# Editing a nanobody against a Curtobacterium HTH merR-type domain-containing protein

The surface this nanobody covered on its target, an HTH merR-type domain-containing protein from Curtobacterium, combined a largely nonpolar helical face with loops bearing both acidic and basic side chains. All structures and binding outcomes here were computed rather than measured.

Target sequence: MLLPEVRVDESVTISAAAALLGITVDTIRYYEKEGIAPAPDRGQDGWRRYDTAALSWLAGTVMLRGTGMSVQEMREYAAAYRAGADDVARLALLEQHHATVLARQAEVQRHLAALERKIEAYRETIAATGRSAS

Starting nanobody: EVQLVESGGGTVQPGGSLRLSCEVSGTDYLLFSVGWDRQAPGKQRELVATINFGGRLKYADSVKGRFAISRDKDKNTVYLEMNNLKPEDTAVYYCDVEYLDLGTFRPRRSWGQGTQVTVSS

The two are predicted to dock like this:
């Protein structure tokens, strides 16, 4: 099923957006300052307002930062979107990052295996001597 | 995906009350808003009430002062208290959610199967 019509034309404050996304208000302001999130509309009360499009972009930003995408890479991704680059160009940026994440995952797996071997060595030493390690 | 379970419908006399519940569950979503739509026989589906993530409430003019929407964020459950029910409130009531799909990062809207509310003498 295609994405249904968005029902709510309501927006939330920056505090509510931060709470929804699990980040701080200062982080949202930082992303806006750095150009990786668009400047939000303001309501009649003068507060920043975040509609569903703004929240969706911010949520994607949070995810990409969580995977290790740098602020500079985020700027390039956001700039491509603003310049009207087609989906192919934006996909290429994401595919490059995906390859980087896979490489880091493989490295973490190698380090995890080494750690597991070290743990087992300690267990064997403790069992052989009857000592409780502290 | 989002799963919706509605409950609380039934038959009441005019002036009666009902409480509808909608439990929202699933994985990989962020909930933007939850609300209730209704559809009477031969009528178009209409918005009844919504509550967004920030707590802002919205009601159809026809139900203001009689219906109250609330949310238990701990359980992701939304309630519609319906008081002073009238025959024109007879309809199937649908839980209706707008959310961000974290698999695609696109806004989506989903609704349940509906629960029948009948107001008759």
């Amino acid at each position: 099923m295609l994405l249904p019509e968005v029902r709510v034309d309501e927006s939330v404050t920056i505090s509510a957006a931060a709470a929804l996304l699990g980040i701080t208000v200062d982080t949202i302001r930082y992303y806006e300052k750095e150009g990786i999130a668009p400047a939000p509309d303001r309501g009649q009360d003068g507060w920043r307002r975040y509609d569903t499009a703004a929240l969706s972009w911010l949520a994607g930003t949070v995810m990409l930062r969580g995977t290790g995408m740098s602020v500079q890479e985020m700027r390039e991704y956001a700039a491509a979107y603003r310049a009207g680059a087609d989906d192919v160009a934006r996909l290429a940026l994401l595919e490059q990052h995906h390859a980087t994440v896979l490489a880091r995952q493989a490295e973490v797996q190698r380090h995890l295996a080494a750690l597991e071997r070290k743990i087992e060595a300690y267990r064997e030493t403790i069992a052989a001597t009857g000592r409780s390690a502290s | 995906e989002v799963q919706l379970v509605e409950s609380g419908g039934g038959t009441v006399q005019p002036g009666g009350s009902l409480r509808l519940s909608c439990e929202v569950s699933g994985t990989d979503y962020l909930l933007f808003s939850v609300g209730w739509d209704r559809q009477a026989p031969g009528k178009q589906r209409e918005l009844v009430a919504t509550i967004n993530f920030g707590g802002r409430l919205k009601y159809a003019d026809s139900v203001k002062g009689r219906f109250a929407i609330s949310r238990d964020k701990d359980k992701n459950t939304v309630y519609l208290e319906m008081n002073n029910l009238k025959p024109e409130d007879t309809a199937v009531y649908y839980c209706d959610v707008e959310y961000l799909d974290l698999g695609t990062f696109r806004p989506r809207r989903s609704w349940g199967q509906g629960t029948q509310v009948t107001v008759s003498s």

Numbering runs sequentially along each chain, without an antibody scheme. Each candidate was made from, and compared with, the best design so far, called the working design.

## P107A

Binder P107, in CDR3, only grazed target S56. In the P107A variant, the predicted interaction was preserved, and the working design stayed unchanged. Alanine made no lasting target contact, suggesting that the proline ring contributed little at this stage.

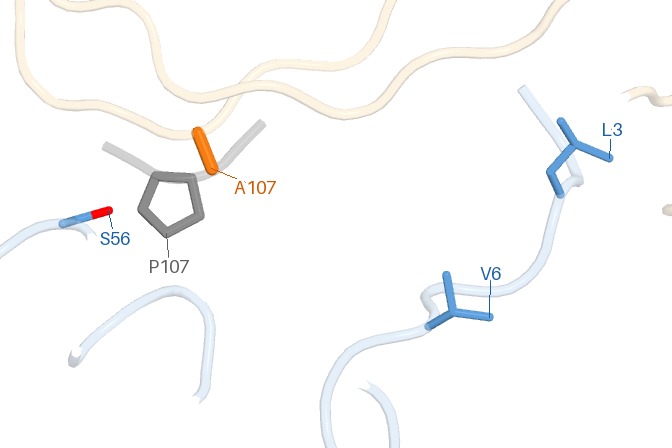
P107A near target L3, V6 and S56, with the old side chain gray, the new one orange and target residues blue. These views use one predicted model apiece and draw its polar contacts as dashes; some don't hold up in repeat predictions, and the text doesn't count them.

## F32L

Binder F32, in CDR1, rested against target L20, T52 and L55. F32L left the modelled binder about as sticky as before and was not adopted. Leucine only brushed those residues, while binder P107 gained contact with target T52 and binder W111 lost target M1. These changes may have roughly balanced out.

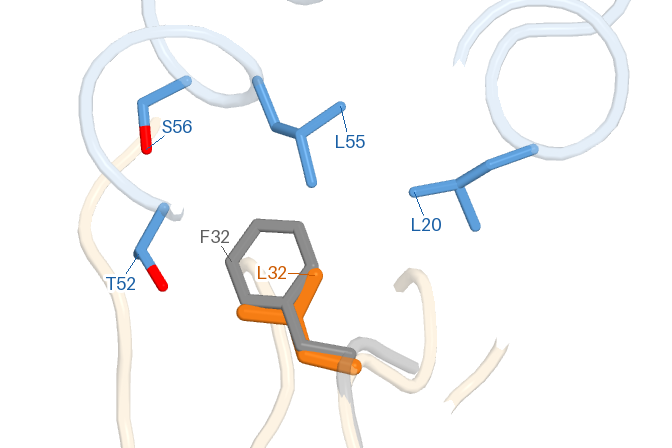
F32L beside target L20, T52, L55 and S56.

## D96S, L100D and R109N

In CDR3, binder D96 made a salt bridge and a backbone hydrogen bond with target R7. Binder L100 touched target S56, and binder R109 lay against target R7 despite their like charges.

Together, the edits reduced predicted binding and were dropped. The candidate could not be placed reliably on the target. Losing the salt bridge or putting a charge at a packing position could have hurt, but neither was isolated.

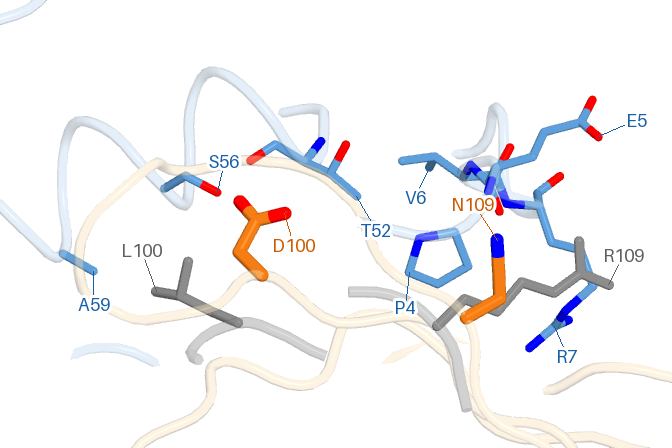
R109N and L100D laid onto the earlier pose, near target R7, T52 and S56.

## F105G, R109V and S110Q

Binder F105, in CDR3, covered target A59, G60 and M63. Binder R109 met target R7, while its neighbor S110 had no stable partner. In this variant, the computed interaction was weakened, and the edits were discarded. No dependable binding geometry emerged. Glycine would leave the nonpolar patch uncovered, although the other edits could share the blame.

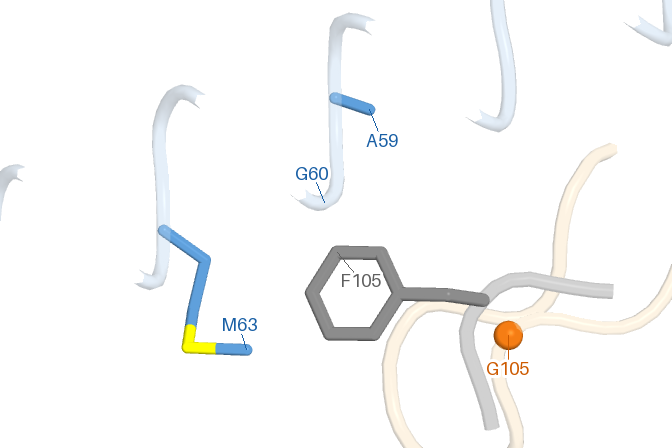
F105G laid onto the earlier pose, facing target A59, G60 and M63.

## F32I, G54S and F105R

Binder F32 contacted target L20, T52 and L55, G54 in CDR2 skimmed target V12 and A16, and binder F105 covered target A59, G60 and M63. The combination rendered the binder less sticky in the prediction and was not kept. Its placement was uncertain. Charged arginine plausibly suited the nonpolar patch poorly, but its effect could not be separated from the others.

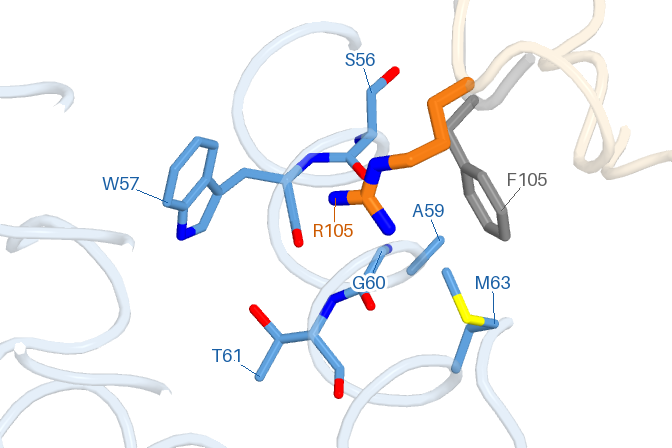
F105R laid onto the earlier pose, near target S56, A59, G60 and M63.

## G54E

Lacking a side chain, binder G54 hardly reached target V12 and A16. G54E improved predicted binding and entered the working design. Glutamate settled against both residues, while binder F53 gained target V12 and lost A19. The methylene groups of glutamate probably supplied packing that glycine could not, since even a charged side chain has a nonpolar stem.

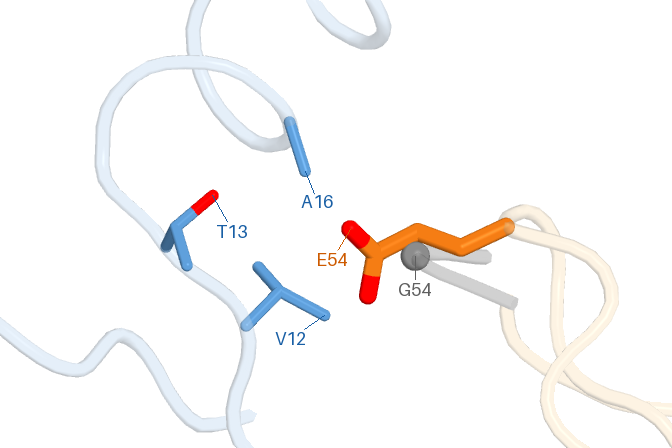
G54E beside target V12, T13 and A16.

## L100I

Binder L100 leaned on target S56. In the L100I variant, the modelled interaction was strengthened, and the edit was carried forward alongside G54E.

Isoleucine reached target L55 as well as S56. Binder F32 traded target L20 for E10 and V12, and binder E54 gained a hydrogen bond to the backbone of target T13. Branching nearer the backbone may have fitted the helix better and helped seat the other loops.

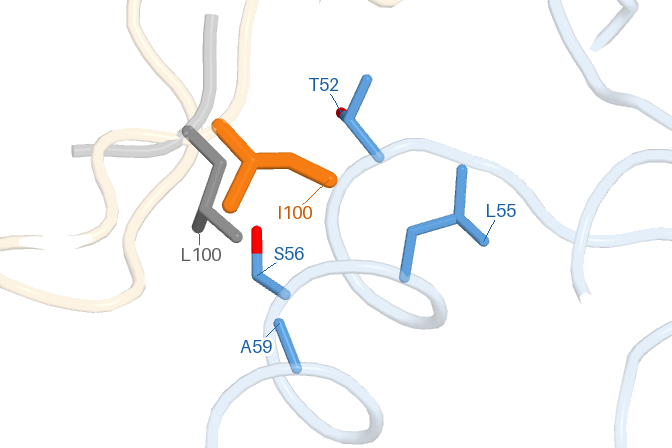
L100I beside target T52, L55, S56 and A59.

## F53L, K58H and R109V

In CDR2, binder F53 now touched target A16, A19 and L20, and binder K58 formed a salt bridge with target E10. Binder R109 hydrogen-bonded to the backbone of target P4.

These edits made the modelled binder far less sticky and were rejected. Without a trustworthy pose, the cause remained open, though replacing both long, basic side chains could have removed useful polar contacts.

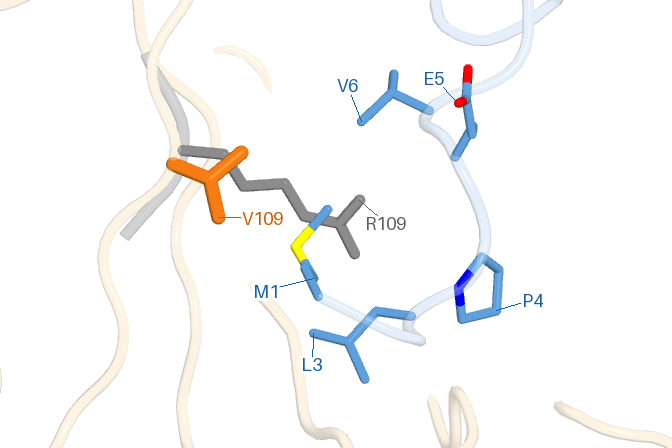
R109V laid onto the earlier pose, near target L3, P4 and E5.

## F32I

By now, binder F32 sat against target E10, V12, T52 and L55. On its own, F32I reduced predicted binding, so phenylalanine stayed. Isoleucine made only glancing contact with target L20, T52 and L55, and binder E54 lost its hydrogen bonds to target T13. The earlier tolerance of leucine might reflect its different shape, or a ring that mattered more once its contacts had shifted.

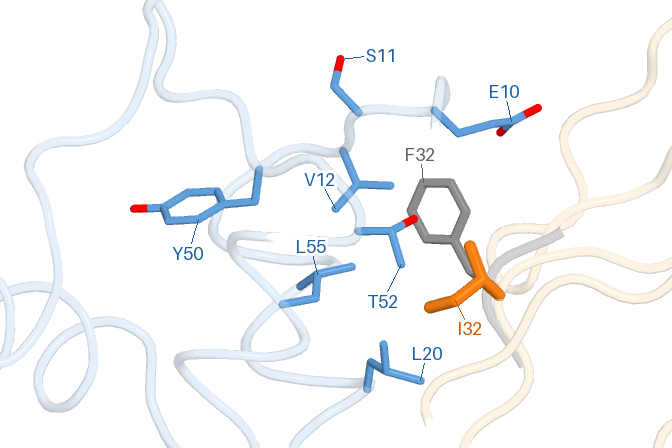
F32I among target E10, V12, L20, T52 and L55.

## P107I

Binder P107 rested on target T52 in the working design. In the P107I variant, the computed interaction was greatly weakened, and proline was retained.

Isoleucine touched target V6 and T52, and new contacts appeared elsewhere with target M1, R7 and E10. However, binder E54 lost its hydrogen bonds to target T13, and binder E98 lost target T52. Since alanine had been tolerated earlier, the added bulk may have shifted the interface.

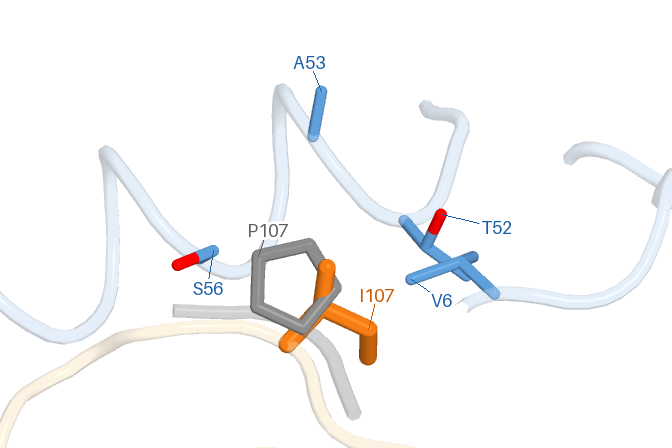
P107I beside target V6, T52, A53 and S56.

## R56Y

Binder R56, in CDR2, lay near another positive residue, target R49. R56Y rendered the binder no more or less sticky in the prediction and was not adopted. Tyrosine just brushed target E10. Removing the charge brought no clear benefit, suggesting that any repulsion there was mild.

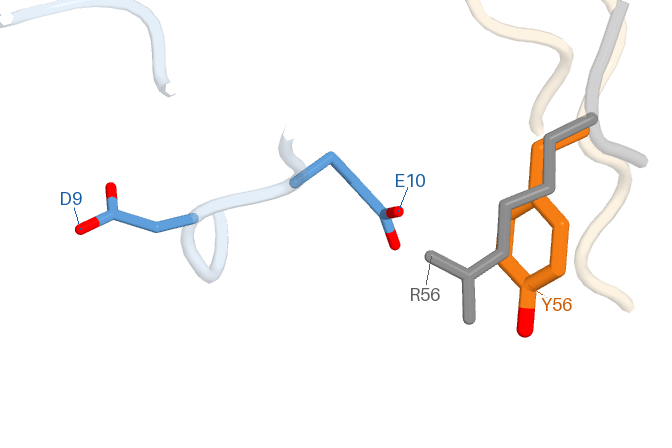
R56Y near target D9 and E10.

## F53R

Binder F53 lay across target A16, A19 and L20. The effect of F53R was to reduce predicted binding, and it was dropped. Of those partners, arginine kept only L20, although binder N52 gained a hydrogen bond to target E10. A charged tip was probably a poor match for this nonpolar helix surface.

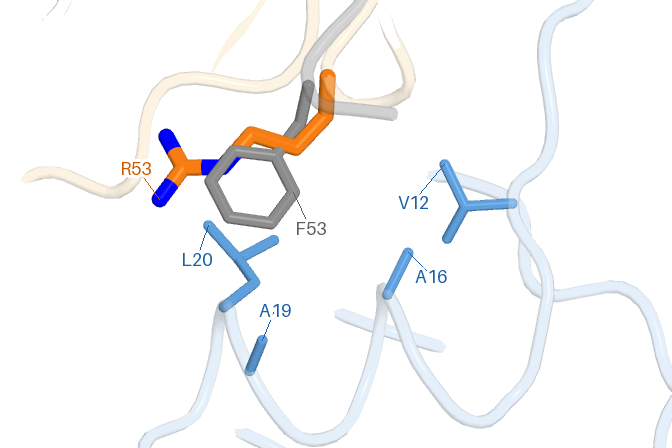
F53R facing target V12, A16, A19 and L20.

## F105L

The ring of binder F105 spanned target A59, G60 and M63. In the F105L variant, the modelled interaction was weakened, so the working design stood. Leucine kept target A59 and G60 but missed M63, and a new salt bridge between binder E98 and target R7 apparently did not compensate. Glycine exposes a flat stretch of helix, which likely suited a broad ring better.

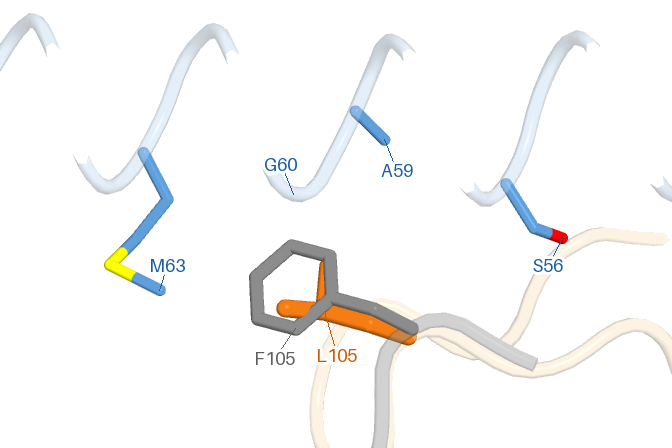
F105L beside target S56, A59, G60 and M63.

## F53I, T104V and F105Y

Binder F53 contacted target A16, A19 and L20, T104 in CDR3 had no consistent partner, and binder F105 covered target A59, G60 and M63. Together, the edits rendered the binder stickier in the prediction, and all joined the working design.

Binder I53 met target V12, A16 and L20, V104 remained unengaged, and Y105 kept the old ring's partners. Binder N52 gained a hydrogen bond to target E10, while binder K58 stopped packing against it. Reshaping the CDR2 contact while retaining a CDR3 ring may have helped, but no edit could be credited individually.

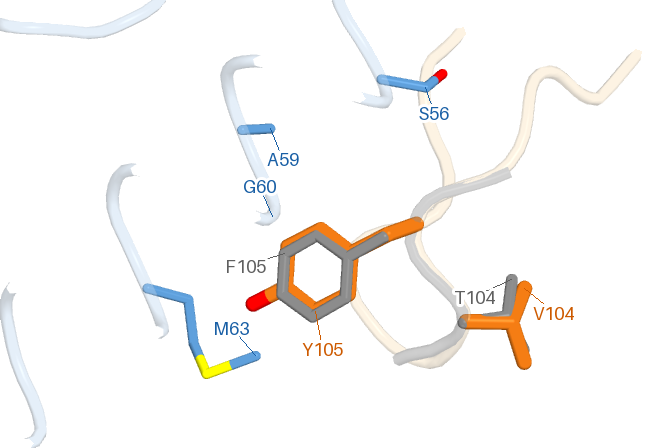
F105Y and T104V with target S56, A59, G60 and M63.

## I100M

Binder I100 nestled against target L55 and S56. I100M sharply reduced predicted binding and was rejected. Methionine kept both partners and added target L20, while binder S33 gained target E10 and binder I53 lost target A16. These contacts did not readily explain so large a drop, though a longer, more flexible side chain may have fitted less precisely.

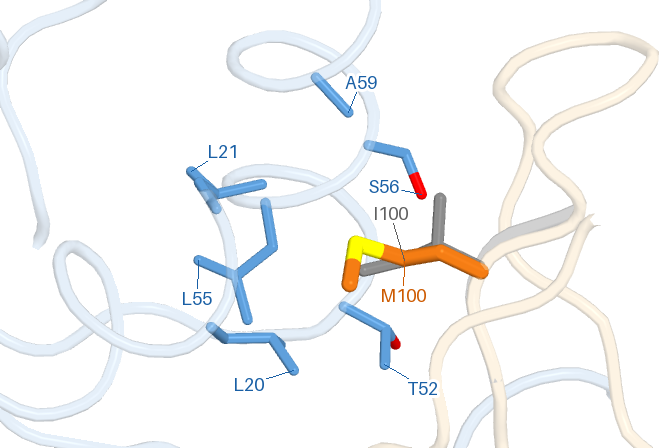
I100M among target L20, L21, L55 and S56.

## R109T

Binder R109 ran along target L3 and E5 and hydrogen-bonded to the backbone of target P4, close to the positive target R7. In the R109T variant, the computed interaction was greatly weakened, and arginine stayed. No reliable pose emerged. Threonine was probably too short to reach that loop, consistent with the losses in every earlier candidate that replaced R109.

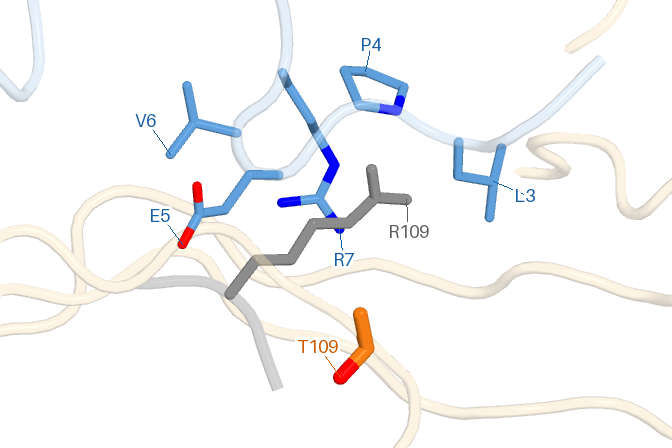
R109T laid onto the earlier pose, near target L3, P4, E5 and R7.

## The final design and what the predictions favor

The best design carried F53I, G54E, L100I, T104V and F105Y. Its predicted binding was far better than that of the start, with moderate confidence in the modelled interface.

Final nanobody: EVQLVESGGGTVQPGGSLRLSCEVSGTDYLLFSVGWDRQAPGKQRELVATINIEGRLKYADSVKGRFAISRDKDKNTVYLEMNNLKPEDTAVYYCDVEYIDLGVYRPRRSWGQGTQVTVSS

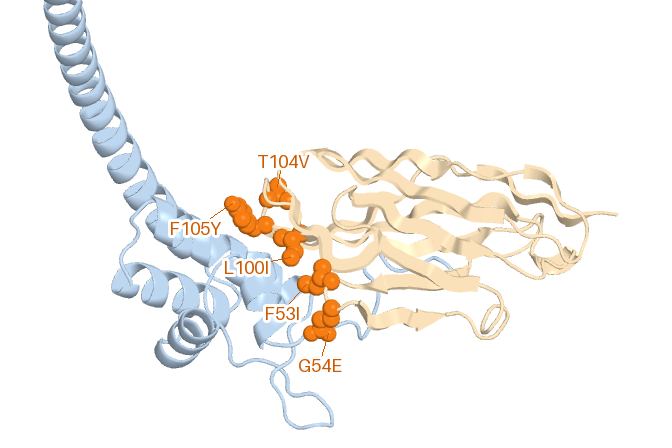
The final complex, with the target pale blue, the binder pale orange and side chains that differ from the start as orange spheres.

Against the target's helices, the predictions favor closely fitting, largely nonpolar side chains: isoleucine at binder position 100, an aromatic ring at 105, phenylalanine at 32 and a hydrophobic residue at 53. Along the target's loops, they favor glutamate at binder position 54, beside target V12 and T13, and arginine at binder position 109, reaching the backbone of target P4. The salt bridge from binder D96 to target R7 also persisted in the final design, though it was never tested alone.

On the binder, the predictions argue against shortening R109, removing the ring at 105, or placing arginine at 53, methionine at 100 or isoleucine at 32 or 107. They also favor protecting the existing fit over simply adding contacts, since several candidates gained new partners and still lost predicted binding strength.